# Mutating a minibinder against HipB

Our target is HipB, the transcriptional repressor of the hipAB operon in Gammaproteobacteria.

Target sequence: MMGCMMIYNPKQLANHLKLIRTKHNLTQTELAKKVGVKQSTLSSFENHPETTQLQTLFKILHALEVHCIIQEQVPASHEDNLDDEAW

Starting binder: SNHLSFEEIFEIFANGDPEGIKLLKKIAKKGKDAEEMLKFFDKYEKGEATVAELFKIMSLIMPLL

Every structure and binding outcome here comes from computation, not from experiment.

## 1. Phenylalanine 6 to methionine, glutamate 48 to histidine, valine 51 to asparagine

Let's talk about three mutations together. In the starting binder, our current lead, Phe6 touches target Ile7, and Glu48 has no steady partner. Val51 nestles against target Pro10, Thr52 and Leu57, sharing a backbone hydrogen bond with Thr52.

The trio is predicted to hurt binding badly, so we drop it. No reliable binding pose emerges. A polar asparagine may suit that greasy site poorly, but we can't separate the mutations.

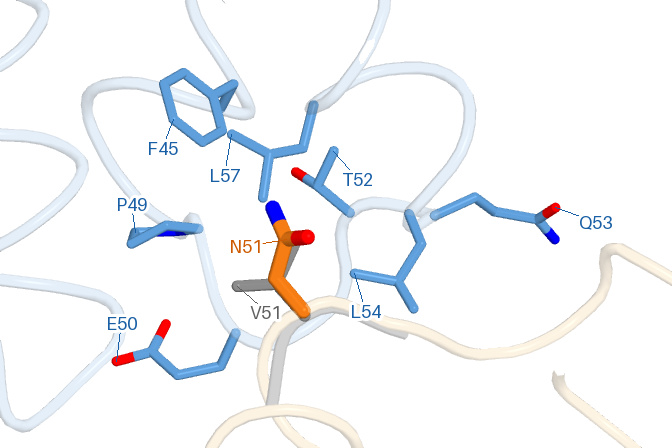
Valine 51 to asparagine, overlaid on the earlier pose near target Thr52 and Leu57, with the old side chain gray, the new orange and the target blue. Each close-up shows one of several predicted models, with close polar atoms joined by dashes; the text counts only contacts that most of the models share.

## 2. Phenylalanine 6 to tyrosine, phenylalanine 55 to glutamine

Binder Phe6 touches target Ile7, while Phe55 spreads across target Ile7, Tyr8, Asn9, Pro10 and Leu13. With both mutated, the binder falls far below the current lead in predicted binding. Again, it can't be placed with confidence. Losing the broad Phe55 ring seems the likelier cause, though tyrosine may contribute.

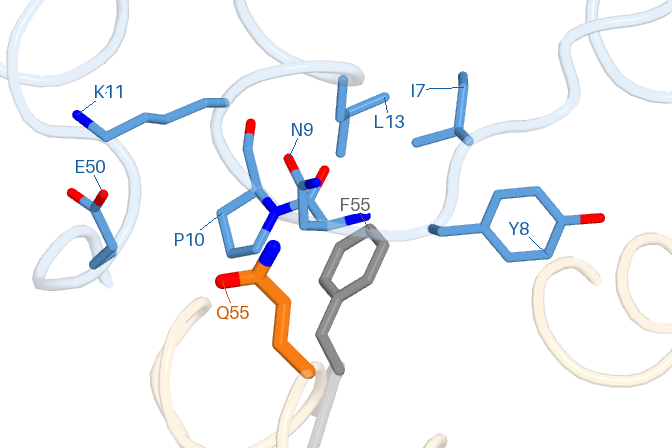
Phenylalanine 55 to glutamine, overlaid on the earlier pose near target Tyr8, Pro10 and Leu13.

## 3. Phenylalanine 10 to tryptophan, alanine 52 to tyrosine

Phe10, in the binder's first helix, contacts target Leu13, Leu57, Phe58, Leu61 and Ile70. Ala52 touches target Glu50 and bonds to it backbone to backbone. Honestly, the prediction looks like a wash, so the current lead stays.

Trp10 hydrogen-bonds to the backbone of target Cys68 but gives up Leu13 and Leu57, perhaps an even trade. Tyr52 keeps alanine's contacts.

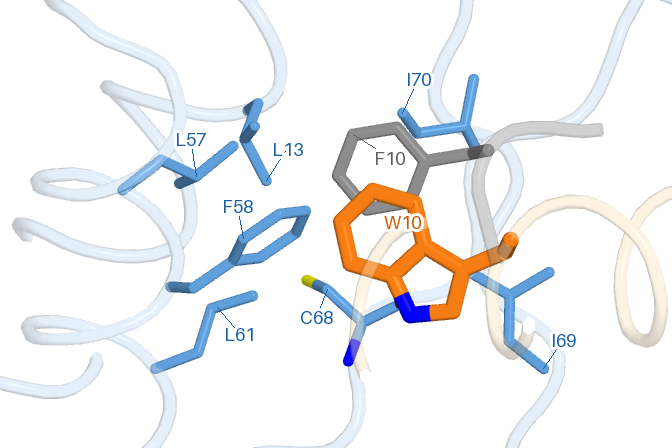
Phenylalanine 10 to tryptophan among target Phe58, Leu61, Cys68 and Ile70.

## 4. Glutamate 7 to phenylalanine

Binder Glu7 only grazes target Cys4, Met5 and Ile70. Note that phenylalanine here is expected to leave the complex about as stable, and we don't keep it. The ring merely brushes target Cys68, probably burying too little surface to matter.

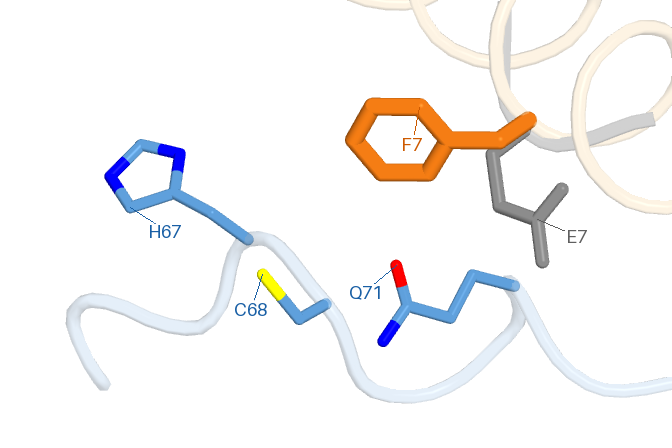
Glutamate 7 to phenylalanine near target His67, Cys68 and Gln71, with the old binder overlaid on the new pose.

## 5. Alanine 49 to isoleucine

Let's talk about isoleucine in the loop before the binder's fourth helix, where Ala49 rests against target Leu54 and shares a backbone hydrogen bond with it. The mutation hurts predicted binding, so alanine stays. Both interactions survive, so the contacts don't explain the loss. Perhaps a bulkier residue strains the loop.

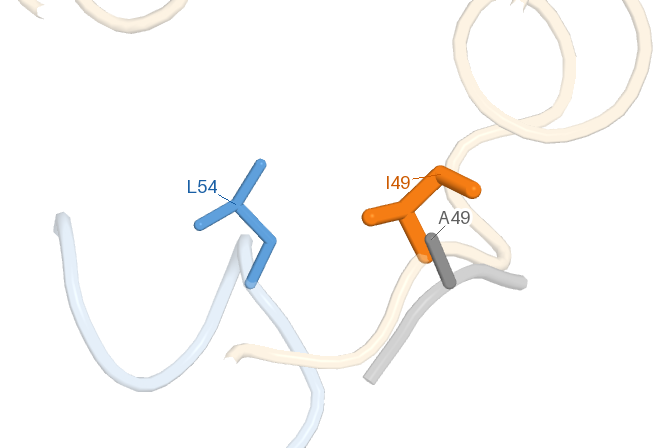
Alanine 49 to isoleucine beside target Leu54.

## 6. Phenylalanine 6 to methionine

Now take methionine alone in place of Phe6, which touches target Ile7. This mutant outperforms the current lead in predicted binding and replaces it.

Met6 lies against target Ile70 instead, and its flexible chain may fit where a rigid ring cannot. That also points suspicion at the other two mutations in our first mutant.

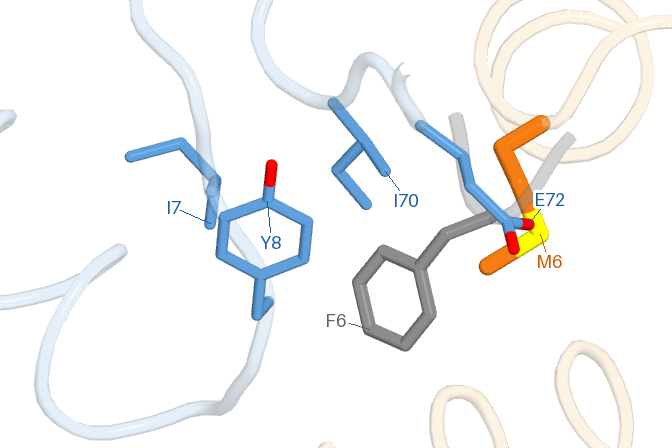
Phenylalanine 6 to methionine near target Ile7, Ile70 and Glu72.

## 7. Alanine 14 to glutamate, proline 63 to alanine

Binder Ala14 touches target Phe58, and Pro63, late in the fourth helix, has no lasting contact. Honestly, this mutant looks like an improvement in predicted binding, and both mutations join the current lead.

Glu14 still meets target Phe58 and Ala63 gains no partner, so the contacts offer little explanation. Removing proline may steady the helix, but neither mutation is tested alone.

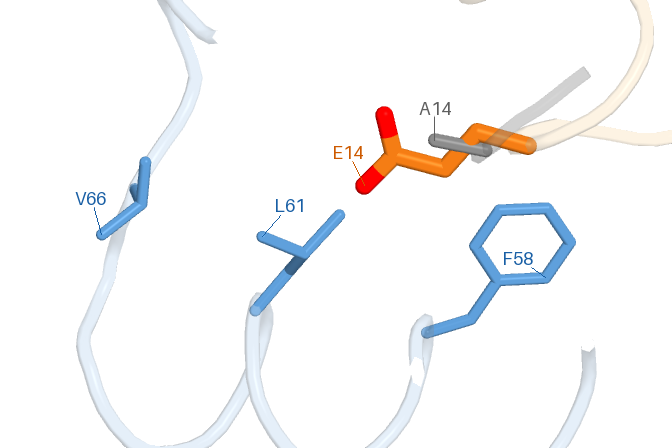
Alanine 14 to glutamate near target Phe58 and Leu61.

## 8. Histidine 3 to asparagine, glycine 47 to aspartate, valine 51 to glutamine

Binder His3 has no steady partner, Gly47's backbone hydrogen-bonds to target Gln55, and Val51 sits against target Pro10, Thr52 and Leu57. Note that this combination is expected to weaken the complex severely, so we discard it.

There is no dependable pose to inspect. A polar amide at position 51 is again a suspect, although losing glycine could also distort the loop.

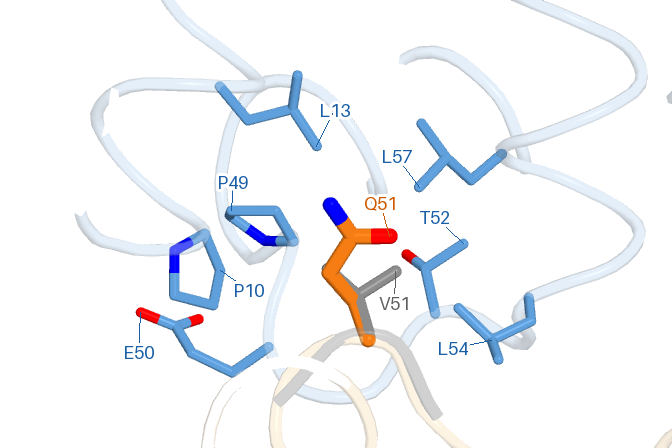
Valine 51 to glutamine, overlaid on the earlier pose near target Pro10, Thr52 and Leu57.

## 9. Valine 51 to isoleucine

Let's talk about adding one carbon to Val51, in its pocket of target Pro10, Thr52 and Leu57. Predicted binding hardly changes, and the current lead stands.

Ile51 keeps valine's contacts and adds target Phe45 and Leu54. Elsewhere, Met6 gains target Glu72 while Phe10 loses target Ile69. The pocket apparently accepts isoleucine, but extra contacts needn't bring a benefit.

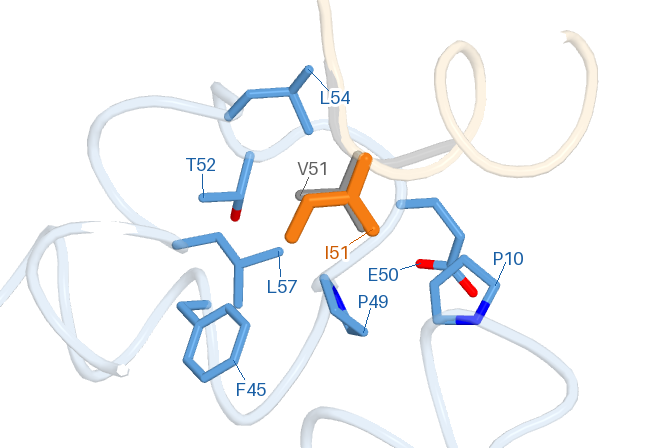
Valine 51 to isoleucine among target Pro10, Phe45, Leu54 and Leu57.

## 10. Valine 51 to tyrosine

Next, tyrosine replaces that same valine beside target Pro10, Thr52 and Leu57. This binder is predicted to underperform the current lead by a wide margin, and it finds no convincing pose. Here a single mutation is responsible, probably because the long, hydroxyl-tipped ring overfills the pocket.

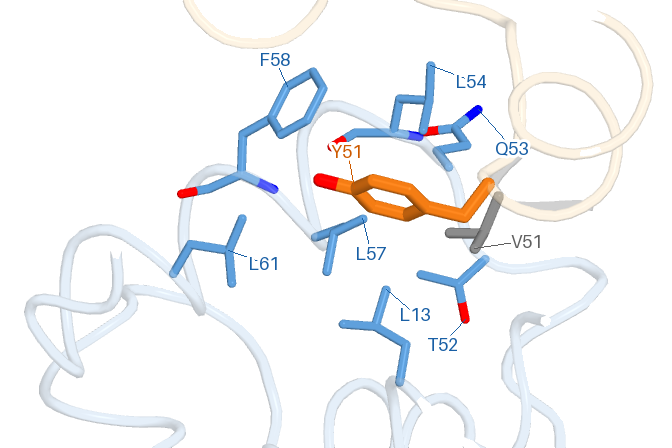
Valine 51 to tyrosine, overlaid on the earlier pose near target Leu54, Leu57 and Phe58.

## 11. Alanine 49 to lysine, methionine 62 to serine

Binder Ala49 leans on target Leu54, while Met62 has no consistent contact. Honestly, the prediction looks like a big step backward, and we keep neither mutation.

Lys49 retains the backbone hydrogen bond but stops packing against target Leu54, and Phe10 loses target Ile69. As with isoleucine, size may be the trouble at position 49, though serine could share the blame.

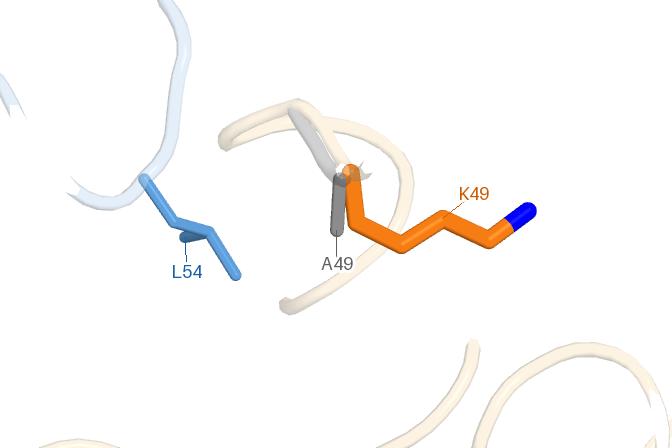
Alanine 49 to lysine beside target Leu54.

## 12. Glutamate 7 to asparagine, valine 51 to isoleucine, leucine 65 to glutamine

In the current lead, Glu7 touches target Gln71, Val51 occupies its usual pocket, and Leu65 has no steady partner. Note that these mutations are expected to strengthen the complex, so all three go forward.

Asn7 hydrogen-bonds to the backbone of target Ile70, and Ile51 adds target Phe45, Pro49 and Leu54. Binder Met6 and Met62 reach target Glu72, while Phe10 loses target Ile69. Isoleucine alone makes little difference, so the new hydrogen bond is an appealing explanation, but nothing isolates it.

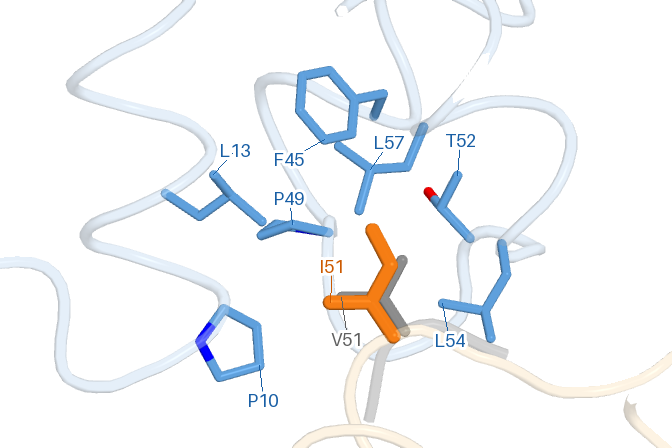
Valine 51 to isoleucine among target Pro10, Phe45, Pro49 and Leu54.

## 13. Leucine 54 to phenylalanine

Let's talk about phenylalanine in place of binder Leu54, which happens to touch the target's own Leu54. Modelled binding is essentially unchanged, so leucine stays.

The ring keeps that contact, and both it and binder Phe13 engage target Phe58. However, Met6 loses target Gln71, Phe10 loses target Leu57, and Ala49 stops packing against target Leu54. The gains and losses plausibly cancel.

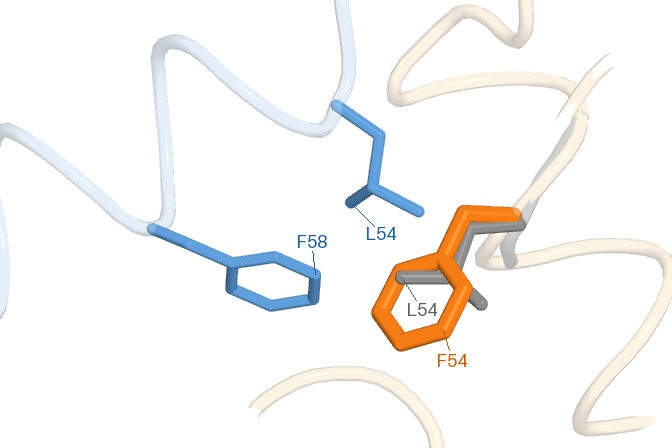
Leucine 54 to phenylalanine beside target Leu54 and Phe58.

## 14. Alanine 52 to methionine, leucine 54 to phenylalanine

Binder Ala52 meets target Glu50, and binder Leu54 meets target Leu54. The binder carrying both mutations roughly matches the current lead in predicted binding and isn't adopted.

We see much the same trade as before, with Phe10 also reaching target Cys68. Met52, like tyrosine earlier, preserves the backbone bond to target Glu50, suggesting that the side chain matters little here.

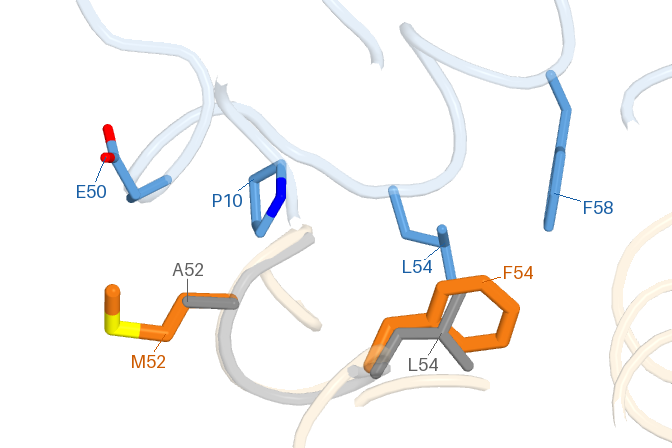
Alanine 52 to methionine and leucine 54 to phenylalanine near target Glu50, Leu54 and Phe58.

## 15. Phenylalanine 13 to methionine, phenylalanine 40 to aspartate

Binder Phe13 just skims target Phe58, and Phe40, in the third helix, skims target Leu54. Honestly, this looks like a step backward for predicted binding, so both rings stay.

Met13 still brushes target Phe58, and Asp40 has no stable contact. Such small shifts hardly explain the result. These rings may support the binder's own fold, where a charged aspartate would be unwelcome.

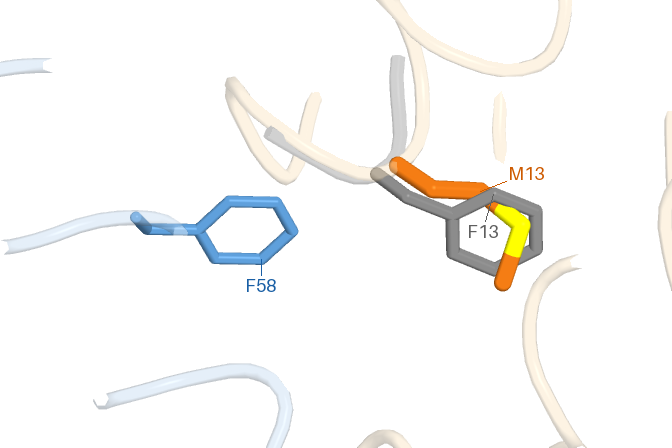
Phenylalanine 13 to methionine beside target Phe58.

## 16. Phenylalanine 55 to leucine

Binder Phe55 now covers target Tyr8, Asn9, Pro10, Leu13 and Ile70. Note that leucine is expected to weaken the complex, so the current lead holds.

Leu55 reaches only target Asn9 and Pro10. Other binder residues pick up contacts, but Asn7 loses its hydrogen bond and Ile51 loses target Pro49. Being hydrophobic seems insufficient here without the ring's breadth.

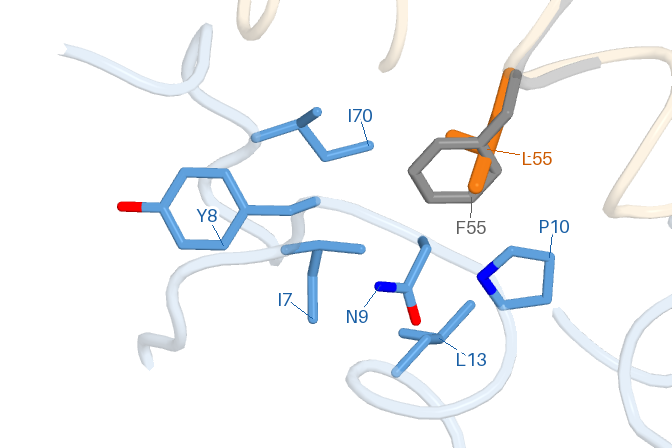
Phenylalanine 55 to leucine near target Tyr8, Asn9, Pro10, Leu13 and Ile70.

## 17. Asparagine 7 to tryptophan, leucine 54 to serine

Let's talk about mutating both Asn7, which bonds to the backbone of target Ile70, and binder Leu54, which touches target Leu54. The pair hurts predicted binding and is set aside.

Trp7 lies against target His67 and Ile69, with a backbone bond to Ile70, and Ser54 still touches target Leu54. But Ala49's packing on that leucine disappears, as do Thr50's hydrogen bond to target Glu50 and Met62's contact with target Glu72. Small, polar serine may support the nearby loop less well, though tryptophan could also shift the binder.

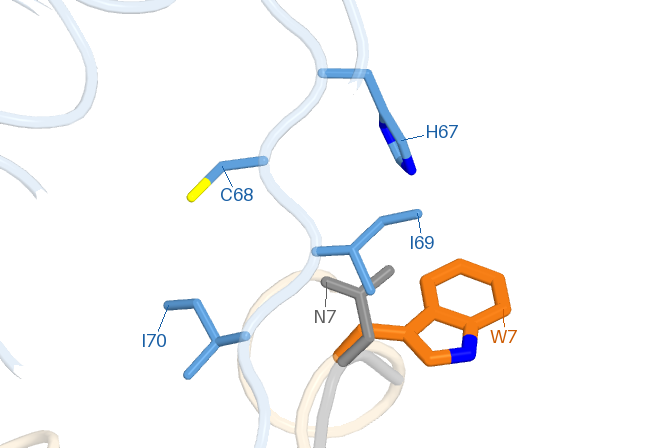
Asparagine 7 to tryptophan near target His67, Ile69 and Ile70.

## 18. Asparagine 7 to arginine, alanine 49 to valine, lysine 56 to alanine

Binder Asn7 bonds to target Ile70, Ala49 rests on target Leu54, and Lys56 has no regular partner. Carrying all three mutations, the binder trails the current lead in predicted binding.

Arg7 touches target Ile70 without the hydrogen bond, Val49 keeps alanine's contacts, and Met6 loses target Gln71. Either the missing bond or added bulk at position 49 could be responsible.

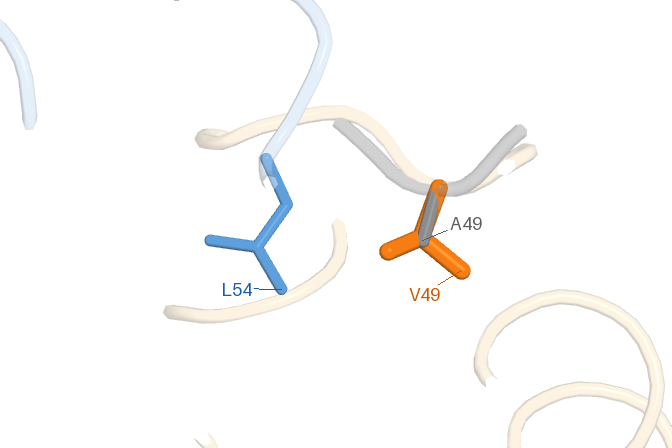
Alanine 49 to valine beside target Leu54.

## What HipB wants from a binder

Our best design is mutant 12, with a confidently modelled interface and far better predicted binding than the start. It carries the new residues Met6, Asn7, Glu14, Ile51, Ala63 and Gln65.

Final sequence: SNHLSMNEIFEIFENGDPEGIKLLKKIAKKGKDAEEMLKFFDKYEKGEATIAELFKIMSLIMALQ

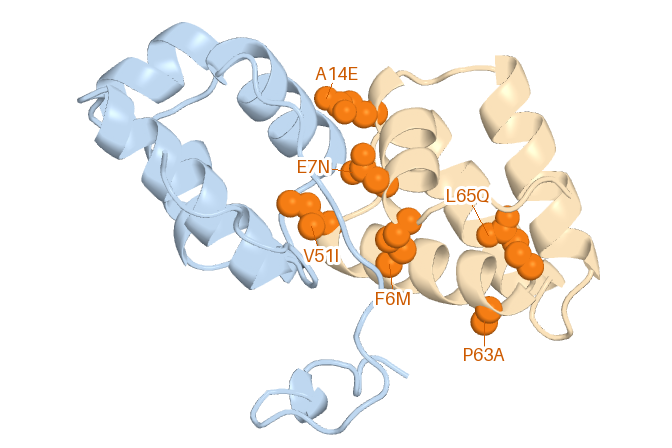
The final complex, with the target pale blue, the binder pale orange and the mutated side chains as orange spheres.

The predictions favor hydrophobic packing framed by hydrogen bonds to the target's backbone. Binder position 51 wants valine or isoleucine against target Pro10 and Leu57, and position 55 wants a broad phenylalanine ring. Binder residues 49 to 52 hydrogen-bond along target Glu50, Thr52 and Leu54, with small alanine preferred at 49 and more freedom at 52. Binder position 54 accepts leucine or phenylalanine.

On the first helix, Phe10 covers the patch around target Phe58 and Leu61, and methionine is favored over phenylalanine at 6. Asn7 and Glu14, like Ala63 and Gln65, have support only as parts of combinations.

The predictions argue against tyrosine or polar amides at 51, bulk at 49 and a smaller side chain at 55. They also suggest caution in replacing binder Phe13 and Phe40 together, however little those rings touch the target.